# Editing a minibinder against a PemK/MazF family toxin

The target was a type II toxin-antitoxin system PemK/MazF family toxin from Eggerthellaceae.

Target sequence: MTASPEPLEVWLCRFRFLDAPEVKKVRPAVILEADEGALVAVAVKVTSHAPRDEPGEFEVADLVRAGLLRRSTVRCSQAIEMPFNDLIRRIGELAPADAAKLADGIREAGIARDA

Starting minibinder: MDELERIIRALHEEGAKIKDPRVRERIEKAIATFQGGREREPLEKVVRILRRLLRALEEAGDESYKPFIRAVKKFRTVALIAGVEVAREERRRR

Here is the predicted structure of the unmutated complex.
């Protein structure tokens, strides 16, 4: 990887599961922030499932700009830390209207977590 | 009182209970940086400070830090939201 991830970019990433850490799946994620000194990004997951009845989920409207091939939902329920080694490649970026939904989703997920 | 003011008050109140003056210095730097402007570089600095502070506090494993950790997490959420808004505005101008 020759460039640092930037906020609002969509990347294909390797995700690990706690109960099966040797199993890795490749899924899209939206970058919220990157720390080049620590080589860590903060990101939220993208899934192909429709939004659930949970705060902080939204469908991406501009799939092409985001590099997404099918209906996609961003799950803002928690930001996760991703080492740069698990960021495979950039596939796009959120359009401004989708970025507005991301900001709302982060707020909604934060409010629900504190309630 | 708005949500940011409540978060800053909690950071000061709970931060006063932390013995390590470097913790208080770091949180005050993050607050001042955030209040100084909503631009990309300052916001990235705020998020970086808060992430590293949370890592250090959680590694300490001291249960008495939990209320302060919660306040720091709320501030990080506010800073992340502000960063998304700034990035959105930059891309809208493209």
């Amino acid at each position: 990887m020759t460039a640092s991830p930037e906020p609002l970019e969509v990347w294909l990433c390797r995700f690990r599961f706690l109960d099966a850490p040797e199993v890795k799946k490749v899924r899209p994620a939206v970058i919220l922030e990157a720390d080049e000194g620590a080589l860590v990004a903060v990101a939220v997951k993208v899934t192909s499932h429709a939004p659930r009845d949970e705060p902080g989920e939204f469908e991406v409207a501009d799939l092409v700009r985001a590099g997404l091939l099918r209906r996609s939902t961003v799950r803002c329920s928690q930001a996760i830390e991703m080492p740069f080694n698990d960021l495979i490649r950039r596939i796009g970026e959120l359009a401004p209207a989708d970025a507005a939904k991301l900001a709302d989703g982060i707020r909604e997920a934060g409010i629900a977590r504190d309630a | 009182m708005d949500e940011l003011e409540r978060i800053i008050r909690a950071l000061h109140e709970e931060g006063a209970k932390i013995k390590d003056p470097r913790v208080r210095e770091r949180i005050e730097k993050a607050i001042a940086t955030f209040q100084g402007g909503r631009e990309r570089e300052p916001l990235e600095k705020v998020v970086r400070i808060l992430r590293r502070l949370l890592r250090a506090l959680e590694e300490a494993g001291d249960e008495s830090y939990k209320p302060f950790i919660r306040a720091v997490k709320k501030f990080r959420t506010v800073a992340l939201i502000a960063g998304v808004e700034v990035a959105r505005e930059e891309r809208r101008r493209r």

All structures and binding effects described here, however plausible, were computed and not measured.

## 1. R91Q

In helix 4 of the starting binder, the first reference, Arg91 lay against target Leu8, formed a salt bridge with Glu93 and hydrogen-bonded to the backbone of Pro7. With glutamine in its place, predicted affinity rose, and the variant became the reference.

Gln91 touched target Leu8 and Pro96 and hydrogen-bonded to Glu93 and the backbone of Leu94. The shorter, neutral amide probably fitted these polar groups well enough to outweigh the lost salt bridge.

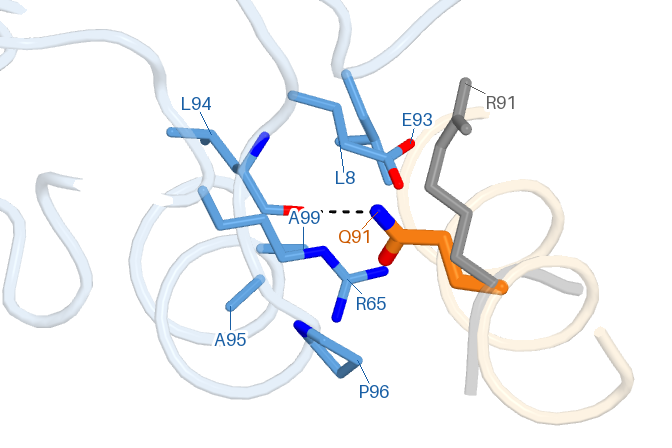
R91Q near target Leu8, Glu93, Leu94 and Pro96, with the old side chain in gray, the new one in orange and target residues in blue. Here and below, any dashes link polar atoms that lie close in one sampled model; the text goes by what most predictions agree on, which may be fewer bonds.

## 2. A87W

Binder Ala87, which rested against target Leu8 from helix 4, became tryptophan. The variant ranked far worse than the reference and was dropped.

It could not be placed reliably on the target, so its contacts were unknown. A broad, rigid indole ring may have been unable to fit beside Leu8.

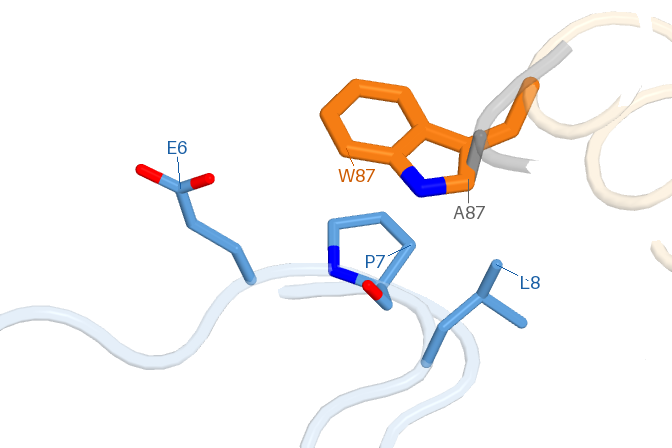
A87W shown with target Glu6, Pro7 and Leu8.

## 3. R48Y

Tyrosine replaced binder Arg48, a helix 3 residue lying against target Asp35. The edit was expected to reduce affinity and was not kept.

Tyr48 still touched Asp35, while binder Arg88 lost its packing against target Pro96. Removing a positive charge beside an aspartate plausibly cost some attraction, which can operate even without a salt bridge.

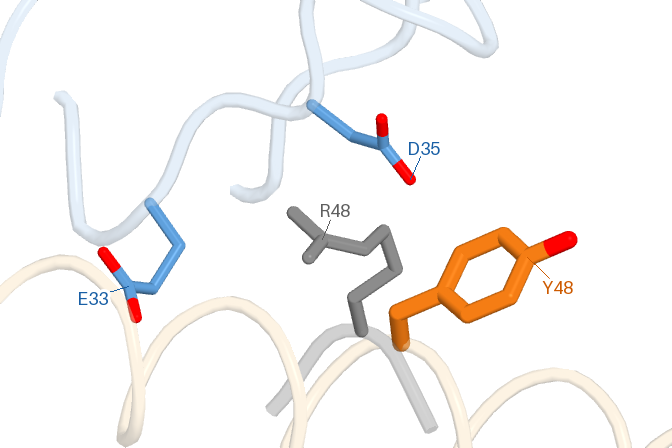
R48Y beside target Glu33 and Asp35.

## 4. R92L

Near the end of helix 4, binder Arg92 leaned on target Pro96. Changing it to leucine was computed to be favorable, and R92L joined R91Q in the reference.

Leu92 kept the proline contact. Elsewhere, binder Glu44 reached target Glu33, and binder Glu85 gained a salt bridge with target Arg107. A proline ring offers a nonpolar surface, which probably suited leucine better than a long, charged side chain.

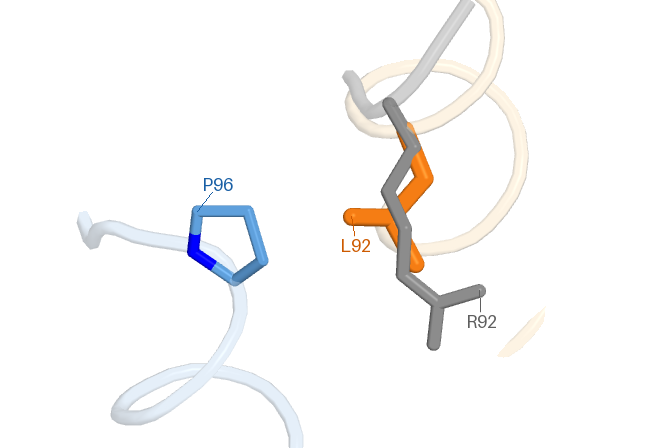
R92L next to target Pro96.

## 5. R48M and R51E

Two helix 3 arginines changed together. Binder Arg48 had touched target Asp35, while Arg51 had formed a salt bridge with Asp35 and contacted Val40 and Glu81. Predicted affinity fell sharply, and the reference stood.

No dependable bound arrangement emerged. Removing two positive charges and adding a negative one probably set up repulsion with this acidic patch, although neither edit could be blamed individually.

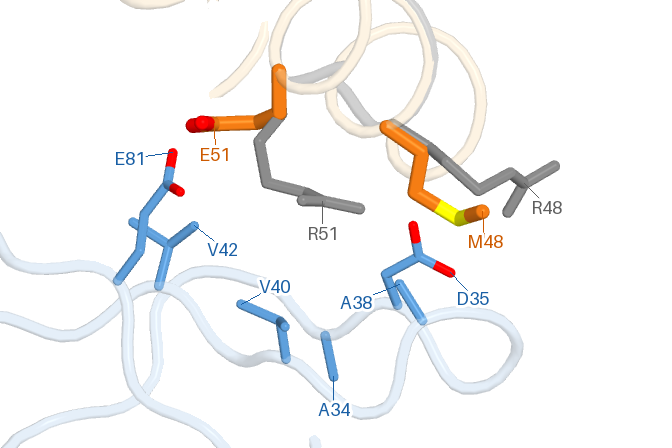
R48M and R51E, overlaid on the earlier design's pose, with target Asp35, Val40 and Glu81.

## 6. I81V

Binder Ile81, in helix 4, sat against target Ile106 and Arg107. Shortening it to valine was predicted to be tolerated, with essentially no change in rank, so the reference retained isoleucine.

Val81 reached the same residues. Both side chains are branched and hydrophobic, and the extra carbon of isoleucine apparently contributed little.

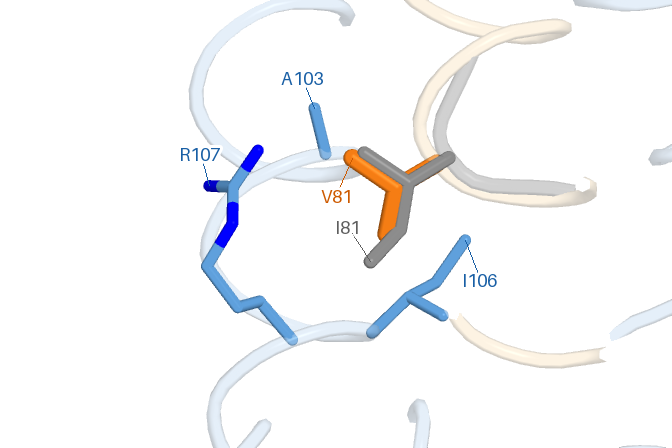
I81V facing target Ala103, Ile106 and Arg107.

## 7. R40E

This edit reversed the charge of binder Arg40 in helix 3, which had touched target Glu6 and formed a salt bridge with it. The variant ranked worse and was set aside.

Glu40 made no lasting contact with the target. The likely cost was the salt bridge, since a glutamate would tend to avoid Glu6.

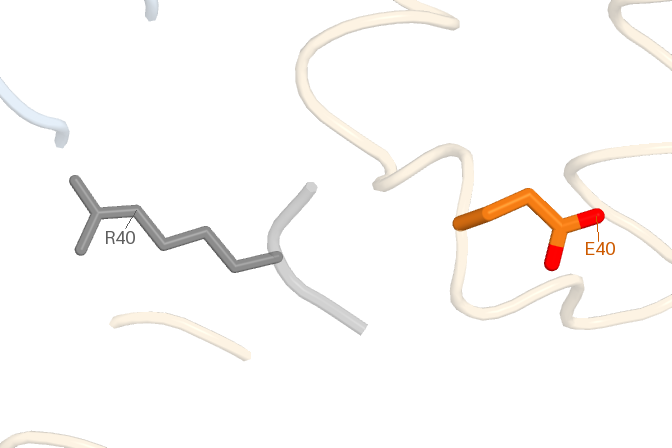
R40E, with the old binder overlaid on the new pose and no target residue near enough to draw.

## 8. V84W and R88F

Aromatic side chains went into two helix 4 positions. Binder Val84 had nestled against target Leu102 and Ala103, while Arg88 had stretched along Pro96, Ala99 and Ala100 and hydrogen-bonded to the Pro96 backbone. The pair was predicted to be severely damaging and was discarded.

The modelled complex was too uncertain to interpret. Tryptophan may have crowded the target helix, and phenylalanine cannot supply arginine's hydrogen bond, but their effects were not separated.

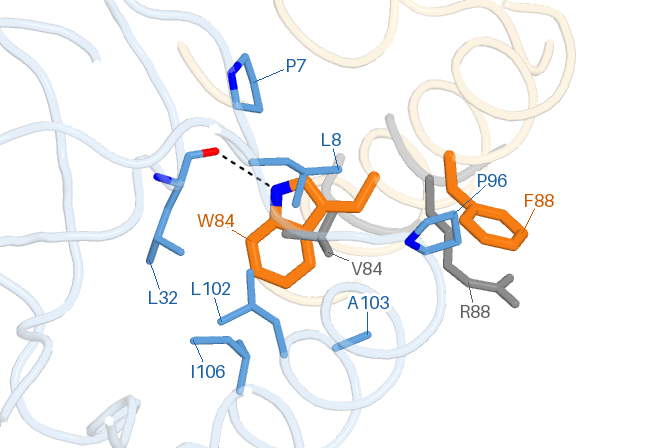
V84W and R88F with target residues including Pro96, Leu102 and Ala103.

## 9. V23Y and V46L

Binder Val23 in helix 2 and Val46 in helix 3, neither in regular contact with the target, were both enlarged. The combination was computed to be unfavorable, leaving the reference unchanged.

The new residues also stayed off the target. Binder Arg40 lost its hold on target Glu6, and around target Glu33, binder Leu80 gained contact while the charge of Glu44 moved away. One or both edits may have disturbed the binder's own packing and shifted the interface indirectly.

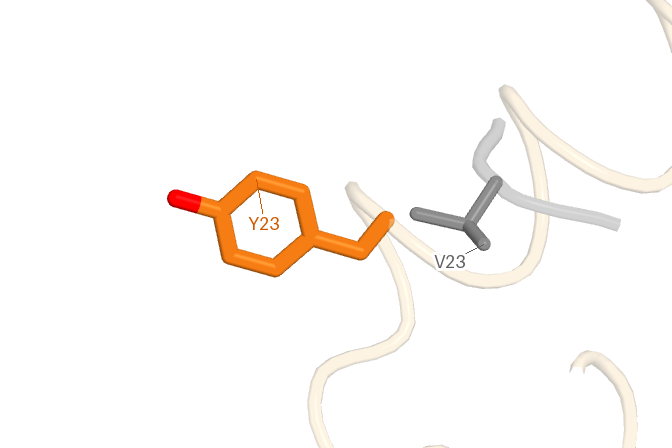
V23Y, with no target residue within drawing range.

## 10. E44Y

Binder Glu44, in helix 3, touched target Glu33, bringing like charges close together. When tyrosine took its place, predicted affinity fell, so glutamate stayed.

Tyr44 contacted target Pro7 and Glu33 and hydrogen-bonded to the backbone of Leu32, while binder Arg40 lost its packing against target Glu6. These contacts did not readily explain the result: an interface can look richer, shed an apparent repulsion and still rank worse.

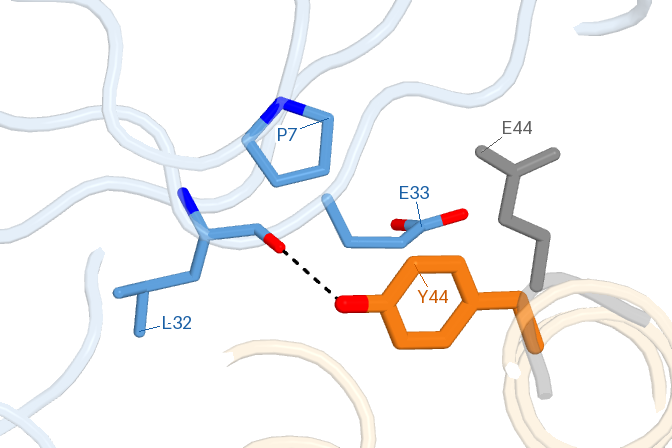
E44Y among target Pro7, Leu32 and Glu33.

## 11. R48K

Lysine was substituted for binder Arg48, the helix 3 neighbor of target Asp35. The variant ranked about level with the reference and was not adopted.

Lys48 maintained that contact, although binder Arg40 no longer packed against target Glu6. Set beside the tyrosine result, this suggested that positive charge mattered more at position 48 than arginine's exact shape.

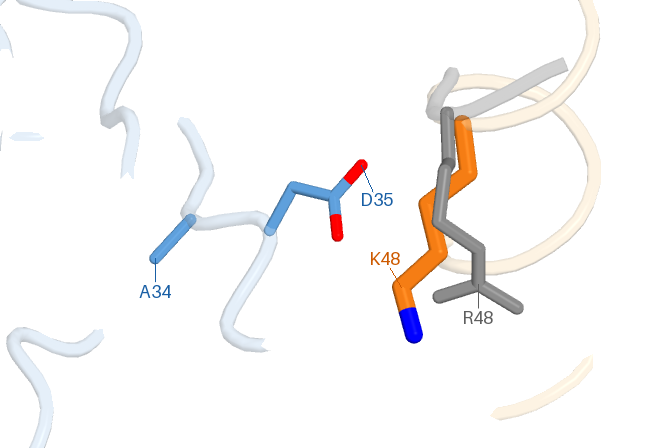
R48K alongside target Ala34 and Asp35.

## 12. A87M

Binder Ala87, in contact with target Leu8, was lengthened to methionine. This edit was expected to enhance affinity and was carried forward with R91Q and R92L.

Met87 stayed on Leu8. Binder Val84 gained contact with target Leu8 and Ala99, and binder Arg76 formed a salt bridge with target Glu33 as binder Glu44 withdrew from it. Packing between binder Arg40 and target Glu6 was lost. Unlike tryptophan, methionine is slender and flexible, so it could probably add hydrophobic surface while bending to fit the space.

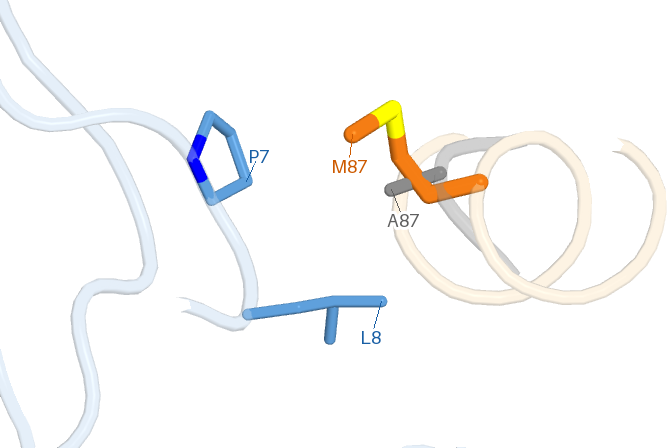
A87M beside target Pro7 and Leu8.

## 13. I81V and G83L

In helix 4, binder Ile81 lay on target Ile106 and Arg107, whereas Gly83 had no consistent partner on the target. Changing them to valine and leucine, respectively, was predicted to be advantageous, and both edits entered the reference.

Val81 preserved its contacts, and Leu83 reached target Pro7, as did binder Met87. Binder Thr77 gained packing against target Ile106, and binder Arg51 against target Glu81, while binder Leu80 and Val84 left target Leu32 and Ala99, respectively. Because I81V alone had been neutral in an earlier reference, G83L was the likelier source of the gain. Leucine could both cover the proline and steady the helix, which glycine tends to loosen.

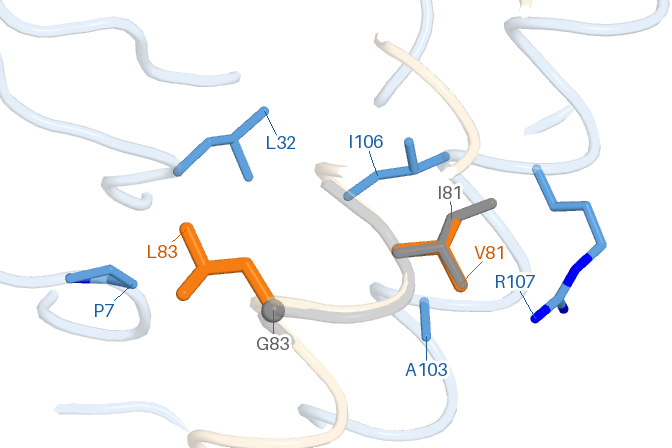
I81V and G83L with target Pro7, Leu32, Ile106 and Arg107.

## 14. R52V

Binder Arg52, which formed a salt bridge from helix 3 to target Asp35, became valine. The variant ranked worse, and arginine was retained.

Val52 had no persistent target contact. Binder Arg51 also lost its packing against Asp35, and at target Glu33, binder Arg48 took over the salt bridge from Arg76 while Glu44 returned. This reshuffling apparently failed to compensate for the missing charge, and valine's low preference for helices may have added to the cost.

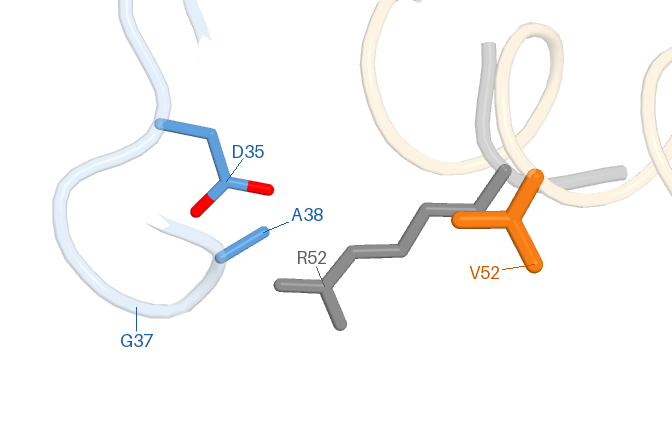
R52V near target Asp35, Gly37 and Ala38.

## 15. V47K

Lysine replaced binder Val47, a helix 3 residue resting on target Glu33. The edit was computed to be strongly unfavorable and was left out.

Lys47 touched Glu33 without forming a salt bridge. Binder Arg51 and Gln91 lost packing against target Glu81 and Leu8, respectively, while binder Leu80 regained target Leu32. These shifts did not fully account for so large a drop. Possibly the site was too enclosed for lysine, whose charge would have to shed water without gaining a partner.

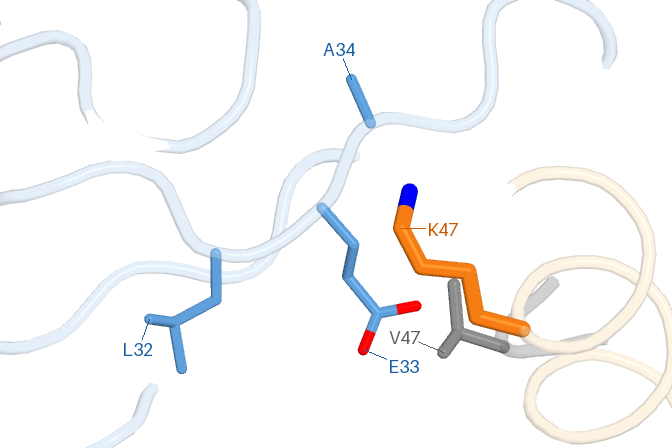
V47K facing target Leu32, Glu33 and Ala34.

## 16. L83M and R88L

Both edits fell in helix 4, where binder Leu83 covered target Pro7 and binder Arg88 ran along target Pro96, Ala99 and Ala100, hydrogen-bonding to the Pro96 backbone. Together they were expected to reduce affinity, and neither was kept.

Met83 and Leu88 touched the same residues, but the backbone hydrogen bond disappeared. Binder Gln91 also lost its contact with target Leu8 and its hydrogen bond to Glu93, while binder Arg51 picked up target Val40. The weakened polar network was a plausible cause, though neither edit was tested alone.

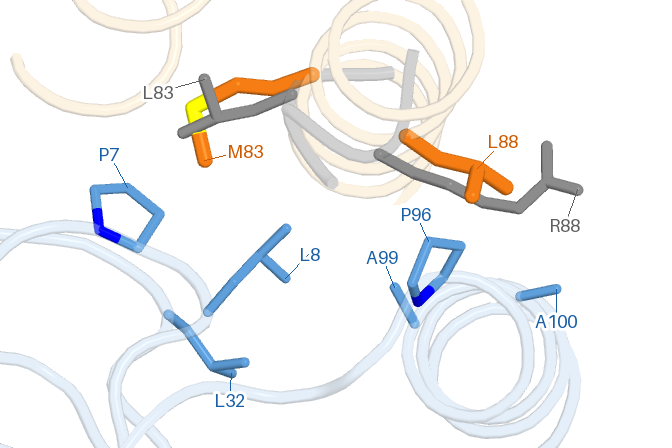
L83M and R88L with target Pro7, Pro96, Ala99 and Ala100.

## 17. R55N

Binder Arg55, in helix 3, formed a salt bridge with target Glu81. With asparagine there, predicted affinity hardly moved, and the reference remained as it was.

Asn55 hydrogen-bonded to Glu81, and binder Glu85 traded its salt bridge with target Arg107 for contact with Ala103. A neutral polar partner for Glu81 seemed sufficient at this position.

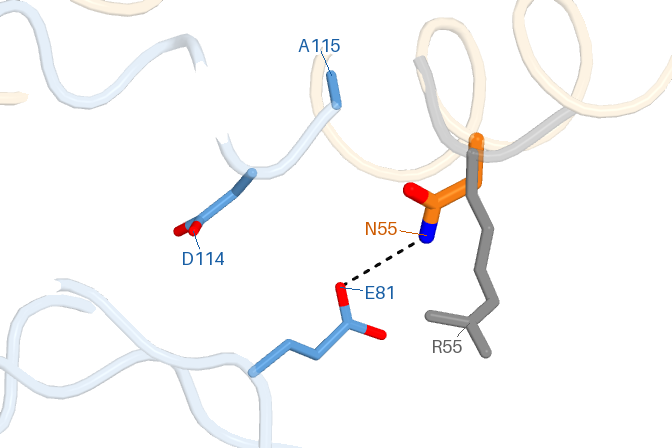
R55N near target Glu81, Asp114 and Ala115.

## 18. Q91K

Binder Gln91 touched target Leu8 and Pro96 and hydrogen-bonded to Glu93 and the Leu94 backbone. The variant carrying lysine there ranked far worse, so glutamine remained.

Lys91 kept the Leu8 contact and formed a salt bridge with Glu93, but it lost the backbone hydrogen bond and the Pro96 contact and approached the positive charge of target Arg65. Binder Arg94 and Arg76 lost their salt bridges to target Glu93 and Glu33, although new packing appeared at target Val40 and Leu32. Since glutamine had also outranked arginine, hydrogen-bond geometry probably mattered more here than positive charge.

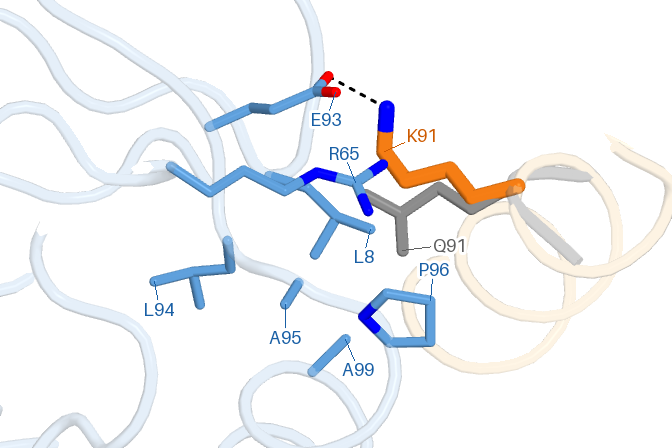
Q91K among target Leu8, Arg65, Glu93, Leu94 and Pro96.

## The best design and what this target wants

The best design was variant 13, which carried I81V, G83L, A87M, R91Q and R92L. It ranked far better than the starting binder, and its interface was predicted with confidence.

Final sequence: MDELERIIRALHEEGAKIKDPRVRERIEKAIATFQGGREREPLEKVVRILRRLLRALEEAGDESYKPFIRAVKKFRTVALVALVEVMREEQLRR

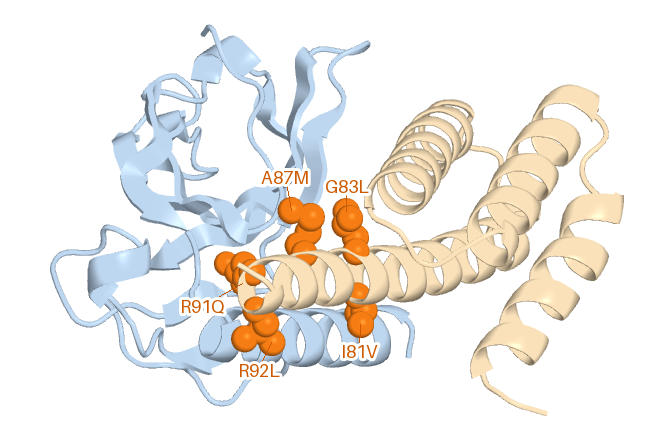
The whole final complex, with the target in pale blue, the binder in pale orange and side chains that differ from the start as orange spheres.

Along binder helix 4, the predictions favored moderately sized hydrophobic side chains: Leu83 and Met87 over the target's Pro7 and Leu8 patch, Val84 against Leu8, Leu102 and Ala103, and Leu92 on Pro96. Valine or isoleucine served at binder position 81. Among these nonpolar contacts, glutamine was preferred at binder position 91, where it hydrogen-bonded to target Glu93 and the Leu94 backbone. Binder Arg88 also seemed worth keeping for its backbone hydrogen bond, although it was only changed in pairs of edits.

Along helix 3, the predictions favored positive charge facing the target's acidic Glu6, Asp35 and Glu81. That meant arginine at binder positions 40, 52 and probably 51, and arginine or lysine at 48, whereas position 55 also accepted asparagine. Binder Val47 and Glu44 ranked above their tested replacements.

The predictions argued against stripping the charges that faced target Glu6 and Asp35, placing lysine at binder position 47 or 91 despite the nearby glutamates, and enlarging binder positions 23 and 46 together. Every variant that introduced an aromatic ring also ranked worse, so added bulk was best supplied by leucine or methionine beside a nonpolar part of the target.